The target is a colicin immunity protein/pyocin immunity protein from Micromonosporaceae.

Target sequence: MDVGDDTKGRALELVRLLRDPRLPDSETDSLLVELVRITRCPHVSDLMFFRDPSLSDQEVVEQALSYRPFT

Starting binder sequence: SPSPEERRMLGAYGIRWTFLIGKALYLIANGYKEEALRRLARAERALRHIIEHERLPPRVRELLEYFLRAVQRARAKYGNN

Predicted complex (target, then binder):
């Protein structure tokens, strides 16, 4: 059984939670740390918040999972 | 050149405070200005507290002061209607 699809699903859930205006500050750090860890993308905040036009949740996840340090 | 511990602090604080500022700007753009301003006010208090009360390597202090100025500018820009 492959567990790789669970990683994409979890990342999508984390992006949605982290973008939610109602997420408490106290829950933010642990969720962000997990998102960076499972995507291996330290720039995920840039993808979520600083892109113009704004990326969809799915686009954020797809680009974060495709991250290469030297590209 | 920063020590390994200083590099870890720069990375962690960079990620946290970039996220917080970015989210506030995103919330403003998406119609949640009042929530964003509350988050920026909390951020300013937290940054002031860290800068005033924690022993920080010089580059880490500079980074946090940069974020504090960014938060203050955002609050001034959006906090007056």
């Amino acid at each position: 059984m492959d567990v790789g699809d669970d990683t994409k699903g979890r990342a999508l859930e984390l992006v949605r939670l982290l973008r939610d205006p109602r997420l408490p500050d106290s829950e933010t750090d642990s969720l962000l740390v997990e998102l960076v860890r499972i995507t291996r993308c330290p720039h995920v905040s840039d993808l979520m918040f600083f892109r113009d036009p704004s990326l969809s949740d799915q686009e954020v996840v797809e680009q974060a999972l495709s991250y290469r340090p030297f590209t | 050149s920063p020590s390994p511990e200083e590099r870890r602090m720069l990375g962690a604080y960079g990620i946290r405070w970039t996220f917080l500022i970015g989210k506030a700007l995103y919330l403003i753009a998406n119609g949640y200005k009042e929530e964003a301003l509350r988050r920026l006010a909390r951020a300013e208090r937290a940054l002031r507290h860290i800068i005033e009360h924690e022993r920080l390597p010089p580059r880490v202090r500079e980074l946090l002061e940069y974020f504090l100025r960014a938060v203050q500018r955002a609050r001034a820009k959006y906090g007056n209607n």

Every structure and binding outcome described here is a computational prediction, not a measurement.

## Round 1: Position 25

The binder's L25, in helix 1, only grazes the target's F50. If L to I at position 25 is introduced, the predicted verdict for binding is essentially no change. Isoleucine brushes F50 just as lightly, so the shape of this peripheral side chain seems to matter little. The starting design remains the baseline.

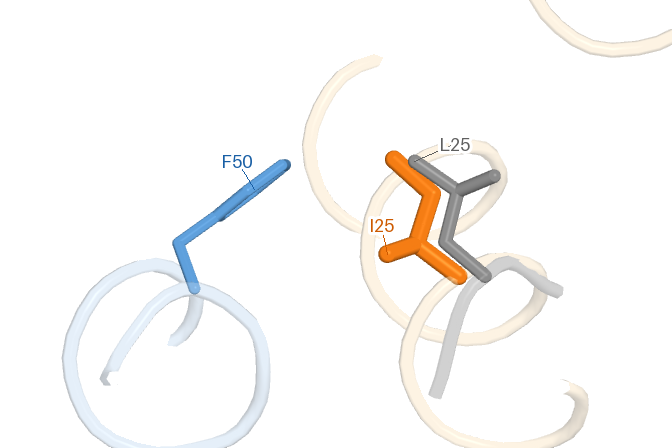
L to I at position 25 beside target F50, with the old side chain gray, the new one orange and target residues blue. Only one of the repeated predictions is pictured each time, with dashes for its possible hydrogen bonds; the text goes by what most predictions agree on, which may be fewer bonds.

## Round 2: Position 27

A change is made to the binder: L to M at position 27, where the helix 1 leucine rests against P21 in a target loop. The predicted outcome for binding is an improvement. Methionine keeps that contact, and the binder's T18 now meets target S45 and F50. A flexible, unbranched side chain may accommodate the proline ring more easily and let the helix settle closer. M27 joins the baseline.

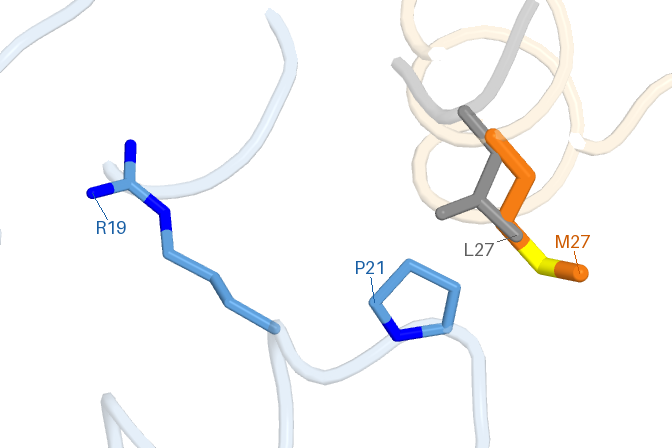
L to M at position 27, with target R19 and P21.

## Round 3: Position 23

The binder's K23, in helix 1, hydrogen-bonds to the backbone of target L18 and D20 and lies against F49. Once K to Q at position 23 is introduced, the modelled interaction weakens sharply. No reliable bound arrangement emerges. Lysine probably places its positive charge among backbone carbonyls at the end of a target helix, a role for which the shorter, neutral glutamine is poorly equipped. K23 stays.

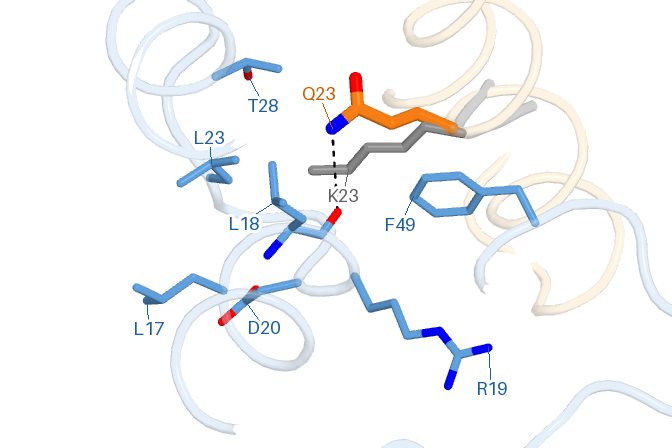
K to Q at position 23, with target L18, D20, F49 and neighbors.

## Round 4: Position 23

The next substitution, K to T at position 23, replaces the same lysine that links to the target backbone at L18 and D20. Under this substitution, predicted binding is much worse, and the binder's placement becomes uncertain. Threonine can donate a hydrogen bond, but its hydroxyl probably sits too near the binder's own helix to reach those partners. The baseline is unchanged.

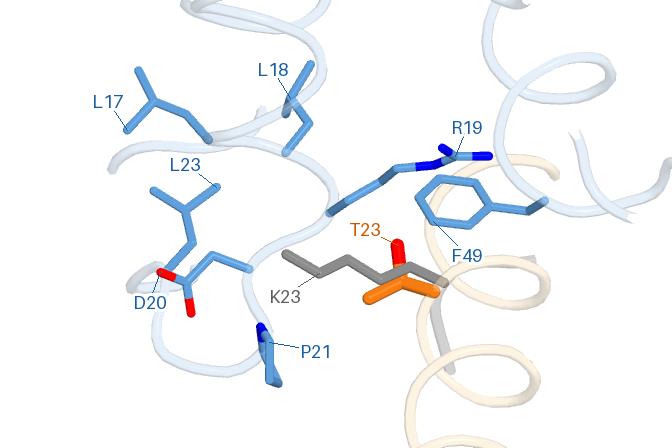
K to T at position 23, with target L18, D20, F49 and neighbors.

## Round 5: Position 19

The binder's F19, in helix 1, nestles among target L18, T28, L32, S45, M48 and F49. F to W at position 19 likely makes it a far looser binder than the baseline. Tryptophan loses S45 and M48, and the binder's R39 gives up its hydrogen bond to the backbone of target L23. The larger ring apparently cannot seat itself as phenylalanine does in this mostly nonpolar pocket. F19 is retained.

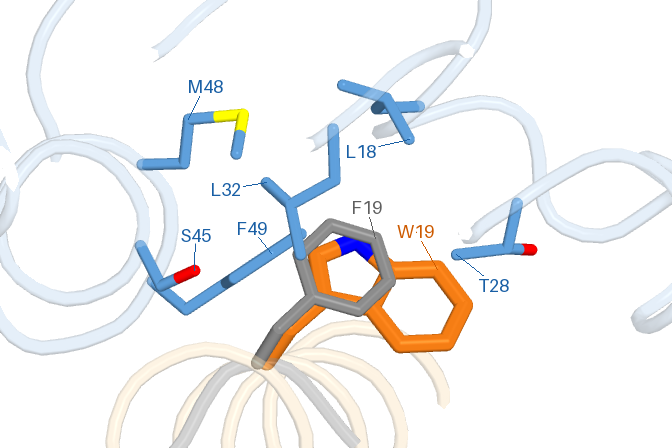
F to W at position 19, among target L18, T28, L32, S45, M48 and F49.

## Round 6: Positions 22, 26 and 39

This round combines G to A at position 22, Y to L at position 26 and R to I at position 39. In helix 1, G22 skims target F49 and F50, while Y26 lies against target R19 and F49. From helix 2, R39 forms a salt bridge with target D25 and a hydrogen bond to the L23 backbone.

If these substitutions are introduced, the predicted verdict is severe impairment. The complex cannot be modelled with confidence. Added bulk at 22, a missing aromatic ring at 26 and a lost charge at 39 could each contribute, but their effects cannot be separated. None is kept.

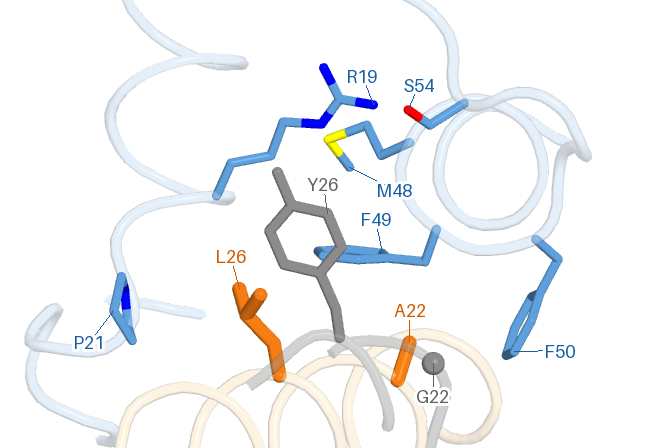
G to A at position 22 and Y to L at position 26, with target R19, F49, F50 and neighbors.

## Round 7: Position 22

A single change is made: G to P at position 22, where the binder's glycine passes close to target F49 and F50. The computed outcome is a steep decline in binding, with no dependable docking arrangement. Proline lacks the amide hydrogen needed within a helix, so it probably distorts the stretch that carries the binder's F19 and K23. Glycine remains.

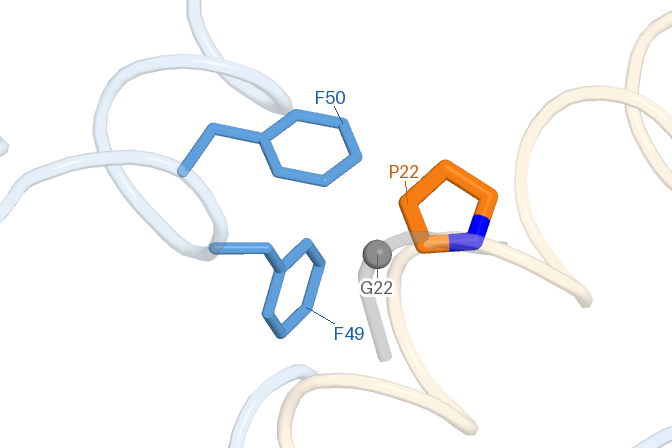
G to P at position 22, beside target F49 and F50.

## Round 8: Position 27

The baseline's M27 leans on target P21. Once M to Q at position 27 is introduced, the predicted interaction weakens. Glutamine still touches P21 and adds a hydrogen bond to its backbone, while the binder's Y32 picks up target R22. Extra contacts need not mean better predicted binding: the new bond may fail to repay the cost of stripping water from an amide beside a nonpolar ring. M27 stays.

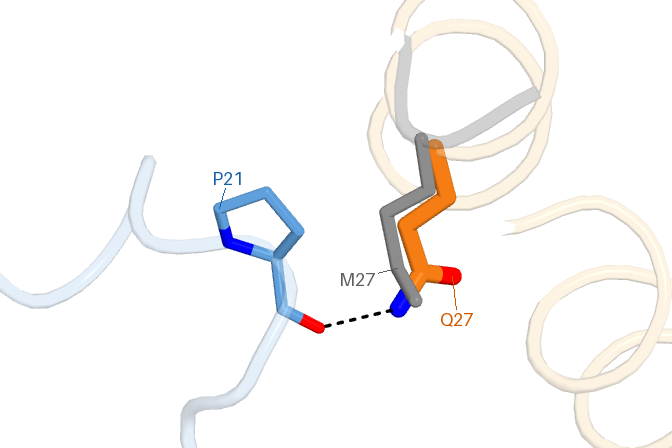
M to Q at position 27, beside target P21.

## Round 9: Position 15

The binder's I15, in helix 1, covers target L32, V36 and P42. Under I to K at position 15, predicted binding is worse. Lysine makes only glancing contact with L32, and the binder's T18 leaves target S45. This particular side chain seems to surrender nonpolar packing without supplying anything in return. The baseline keeps I15.

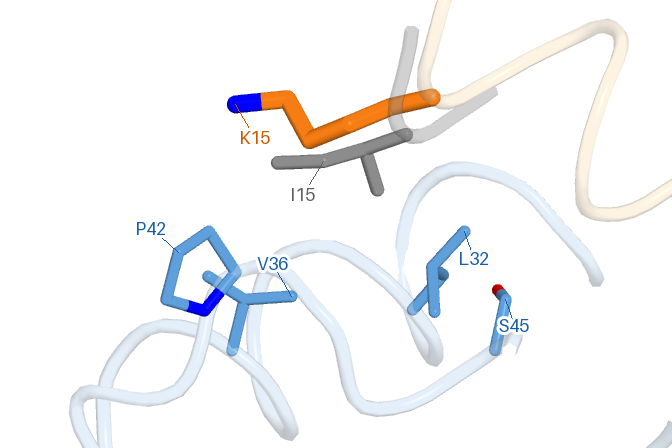
I to K at position 15, with target L32, V36, P42 and S45.

## Round 10: Position 19

F to M at position 19 replaces the binder ring that sits in the target pocket lined by L18, L32, M48 and F49. It likely makes the design a much looser binder than the baseline. Methionine misses target S45 and M48, while the binder's I15 and T18 lose target P42 and S45, respectively. Hydrophobicity alone appears insufficient, as a slender chain cannot fill the space like a flat ring. The substitution is discarded.

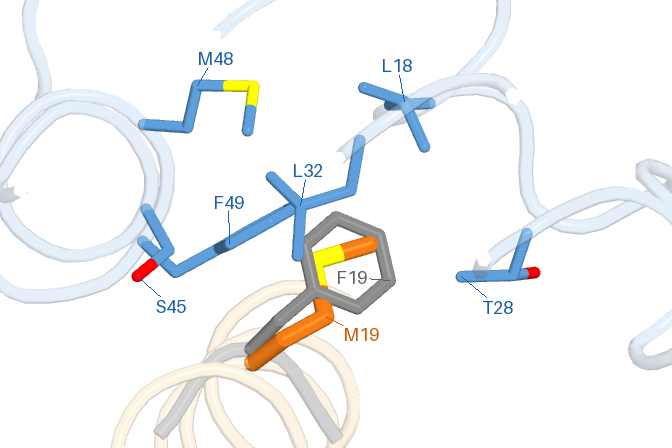
F to M at position 19, among target L18, T28, L32, S45, M48 and F49.

## Round 11: Position 39

The binder's R39 pairs with target D25 and hydrogen-bonds to the backbone of target L23. If R to P at position 39 is introduced, the predicted verdict is major impairment. Proline makes no lasting contact. The binder's R38 takes over the D25 salt bridge and its R8 meets target H43, but its I15 and T18 lose contacts. The substitute bridge seems unable to make up for the lost arginine, although proline may also disrupt helix 2. R39 is retained.

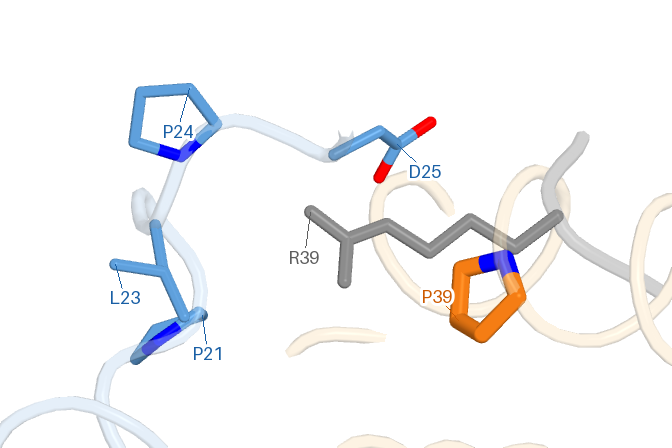
R to P at position 39, with target P21, L23, P24 and D25.

## Round 12: Position 16

The change here is R to T at position 16, in helix 1, where the binder's arginine forms a salt bridge with target D29. The predicted outcome for binding is a decline. Threonine scarcely reaches D29, and contacts from the binder's I15 to target P42 and from its T18 to target S45 disappear. A short, neutral side chain presumably leaves the aspartate without its partner. R16 stays.

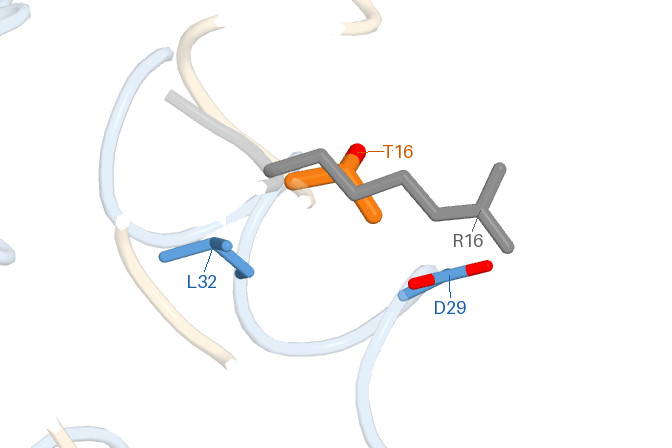
R to T at position 16, with target D29 and L32.

## Round 13: Position 19

The binder's F19 spans the target pocket from T28 and L32 to M48 and F49. Once F to L at position 19 is introduced, the modelled interaction weakens greatly. No trustworthy complex is obtained, so the new contacts are unknown. Leucine is nonpolar but shorter than phenylalanine, and probably underfills the pocket. The baseline stands.

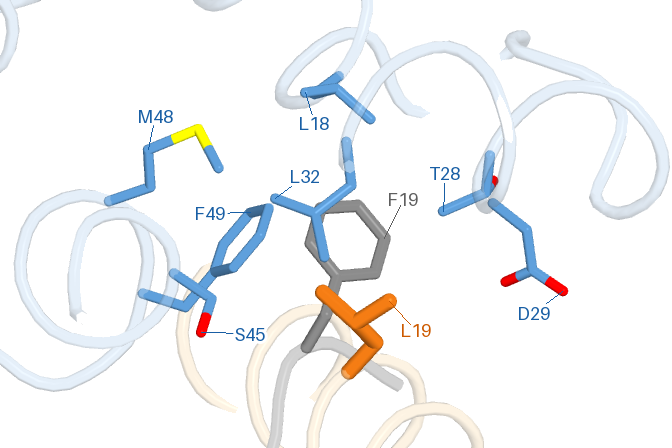
F to L at position 19, with target L18, L32, M48, F49 and neighbors.

## Round 14: Position 23

K to A at position 23 trims to a methyl group the binder side chain that touches target L18, D20 and F49. Under this substitution, predicted binding is far worse, and the binder finds no well-defined position. Alanine favors helices, so the loss more plausibly reflects lysine's missing interactions than a damaged fold. K23 is kept.

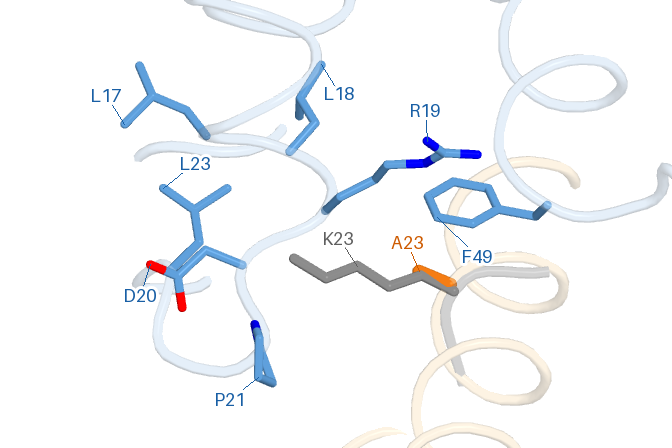
K to A at position 23, with target L18, D20, F49 and neighbors.

## Round 15: Position 32

The binder's Y32 sits in a loop and rests on target P21. Y to L at position 32 likely makes the design a looser binder than the baseline. Leucine also touches P21, so the contacts alone do not explain the drop. Aromatic faces pair well with proline rings, which may be tyrosine's advantage. Y32 remains.

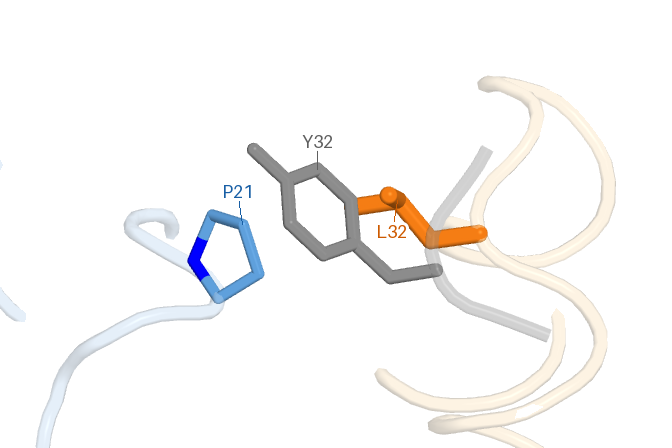
Y to L at position 32, beside target P21.

## Round 16: Positions 20, 43 and 72

This round brings L to R at position 20 in helix 1, A to N at position 43 in helix 2 and Q to R at position 72 in helix 3. None of the old residues touches the target consistently. If these substitutions are introduced, the predicted verdict is improvement.

The binder's R20 lies against target D25 and forms a salt bridge with D29, N43 grazes target D25, and R72 has no stable contact. Meanwhile, the binder's I15 loses target P42, and its T18 loses target S45 and F50. Added positive charge at the acidic patch is a plausible explanation, but no substitution is tested alone. All three enter the baseline.

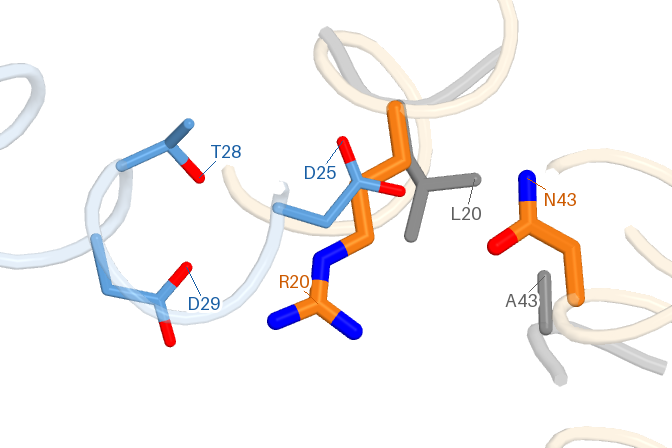
L to R at position 20 and A to N at position 43, with target D25, T28 and D29.

## Round 17: Position 19

In the updated baseline, F19 contacts target L18, T28, L32, M48 and F49. A change is made to this binder: F to L at position 19. The predicted outcome is a decline. Leucine keeps T28, L32 and F49 but loses L18 and M48, consistent with an underfilled pocket. The binder's K23 now packs against target L18, and its T18 against target F50. The penalty is milder than in round 13, perhaps because the substitutions of round 16 help hold the complex together. F19 stays.

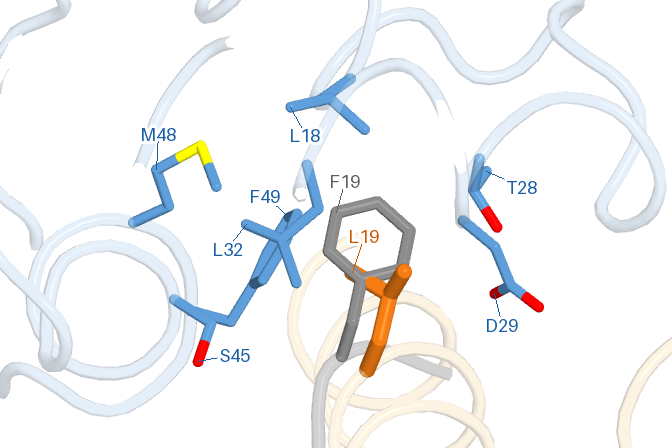
F to L at position 19 in the updated baseline, with target L18, L32, M48, F49 and neighbors.

## Round 18: Positions 23, 26 and 39

The substitutions are K to F at position 23, Y to F at position 26 and R to Q at position 39. The binder's K23 hydrogen-bonds to the target backbone at L18 and D20, and its Y26 covers target R19 and F49. Its R39 engages target D25 and the backbone of P21 and L23.

Once these are introduced, the predicted interaction weakens drastically. F23 lies against target D20, P21, L23 and F49, F26 keeps tyrosine's partners and adds P21, and Q39 only brushes D25. The binder's I15 and T18 gain contacts, while its R20 stops packing against target D25. Broader packing apparently cannot replace the hydrogen bonds and salt bridge, though no single substitution can be blamed. The baseline is unchanged.

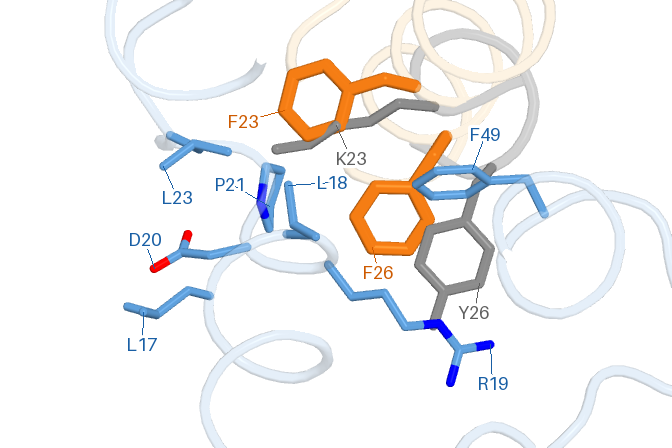
K to F at position 23 and Y to F at position 26, with target L18, R19, D20, P21, F49 and neighbors.

## Round 19: Position 15

The binder's I15 now packs only against target L32. Under I to R at position 15, predicted binding is better. Arginine lightly touches target L32, V33 and V36 and forms no salt bridge, so its contacts do not explain the gain. Attraction to the acidic target is possible, but charge alone is an incomplete explanation given lysine's result in round 9. Arginine's broader end group may matter, or isoleucine may have had less to lose in this baseline. R15 is carried forward.

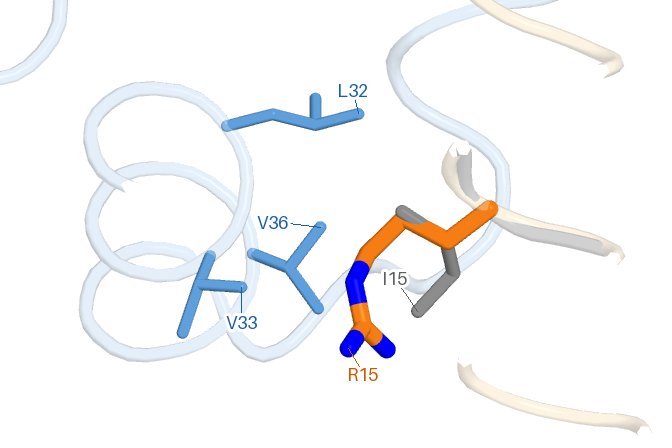
I to R at position 15, with target L32, V33 and V36.

## What the target wants

The best design is that of round 19, with R15, R20, M27, N43 and R72. It is predicted to bind far better than the starting design, through a confidently modelled interface.

Final binder sequence: SPSPEERRMLGAYGRRWTFRIGKALYMIANGYKEEALRRLARNERALRHIIEHERLPPRVRELLEYFLRAVRRARAKYGNN

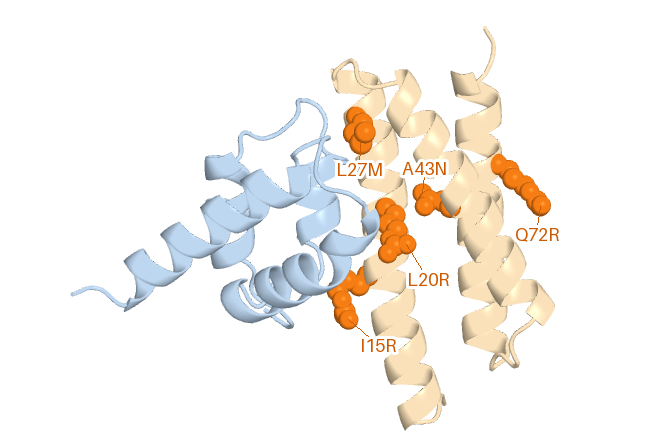
The whole final complex, with the target pale blue, the binder pale orange and side chains that differ from the start as orange spheres.

The predictions favor a binder anchored by F19 and K23 on helix 1. Phenylalanine suits the pocket formed by target L18, T28, L32, M48 and F49 better than tryptophan, methionine or leucine. Lysine supplies a long, charged donor for the target backbone at L18 and D20, which glutamine, threonine and alanine do not replace.

Beside these anchors, the predictions favor arginines facing the target's acidic patch. The binder's R16 pairs with D29, and its R39 pairs with D25 while bonding to the backbone of P21 and L23. Its R20 engages both aspartates, although its individual benefit is untested.

Target P21 is best served by methionine at binder position 27 and tyrosine at 32. The binder's Y26 covers target R19 and F49, but is never varied alone. At the margins, binder position 25 accepts leucine or isoleucine, and position 15 favors arginine in the later baseline, though lysine fares worse than isoleucine in the earlier one.

The predictions argue against proline at binder positions 22 and 39, against resizing the pocket-filling ring, and against trading long, charged side chains for neutral ones, even when new contacts appear elsewhere.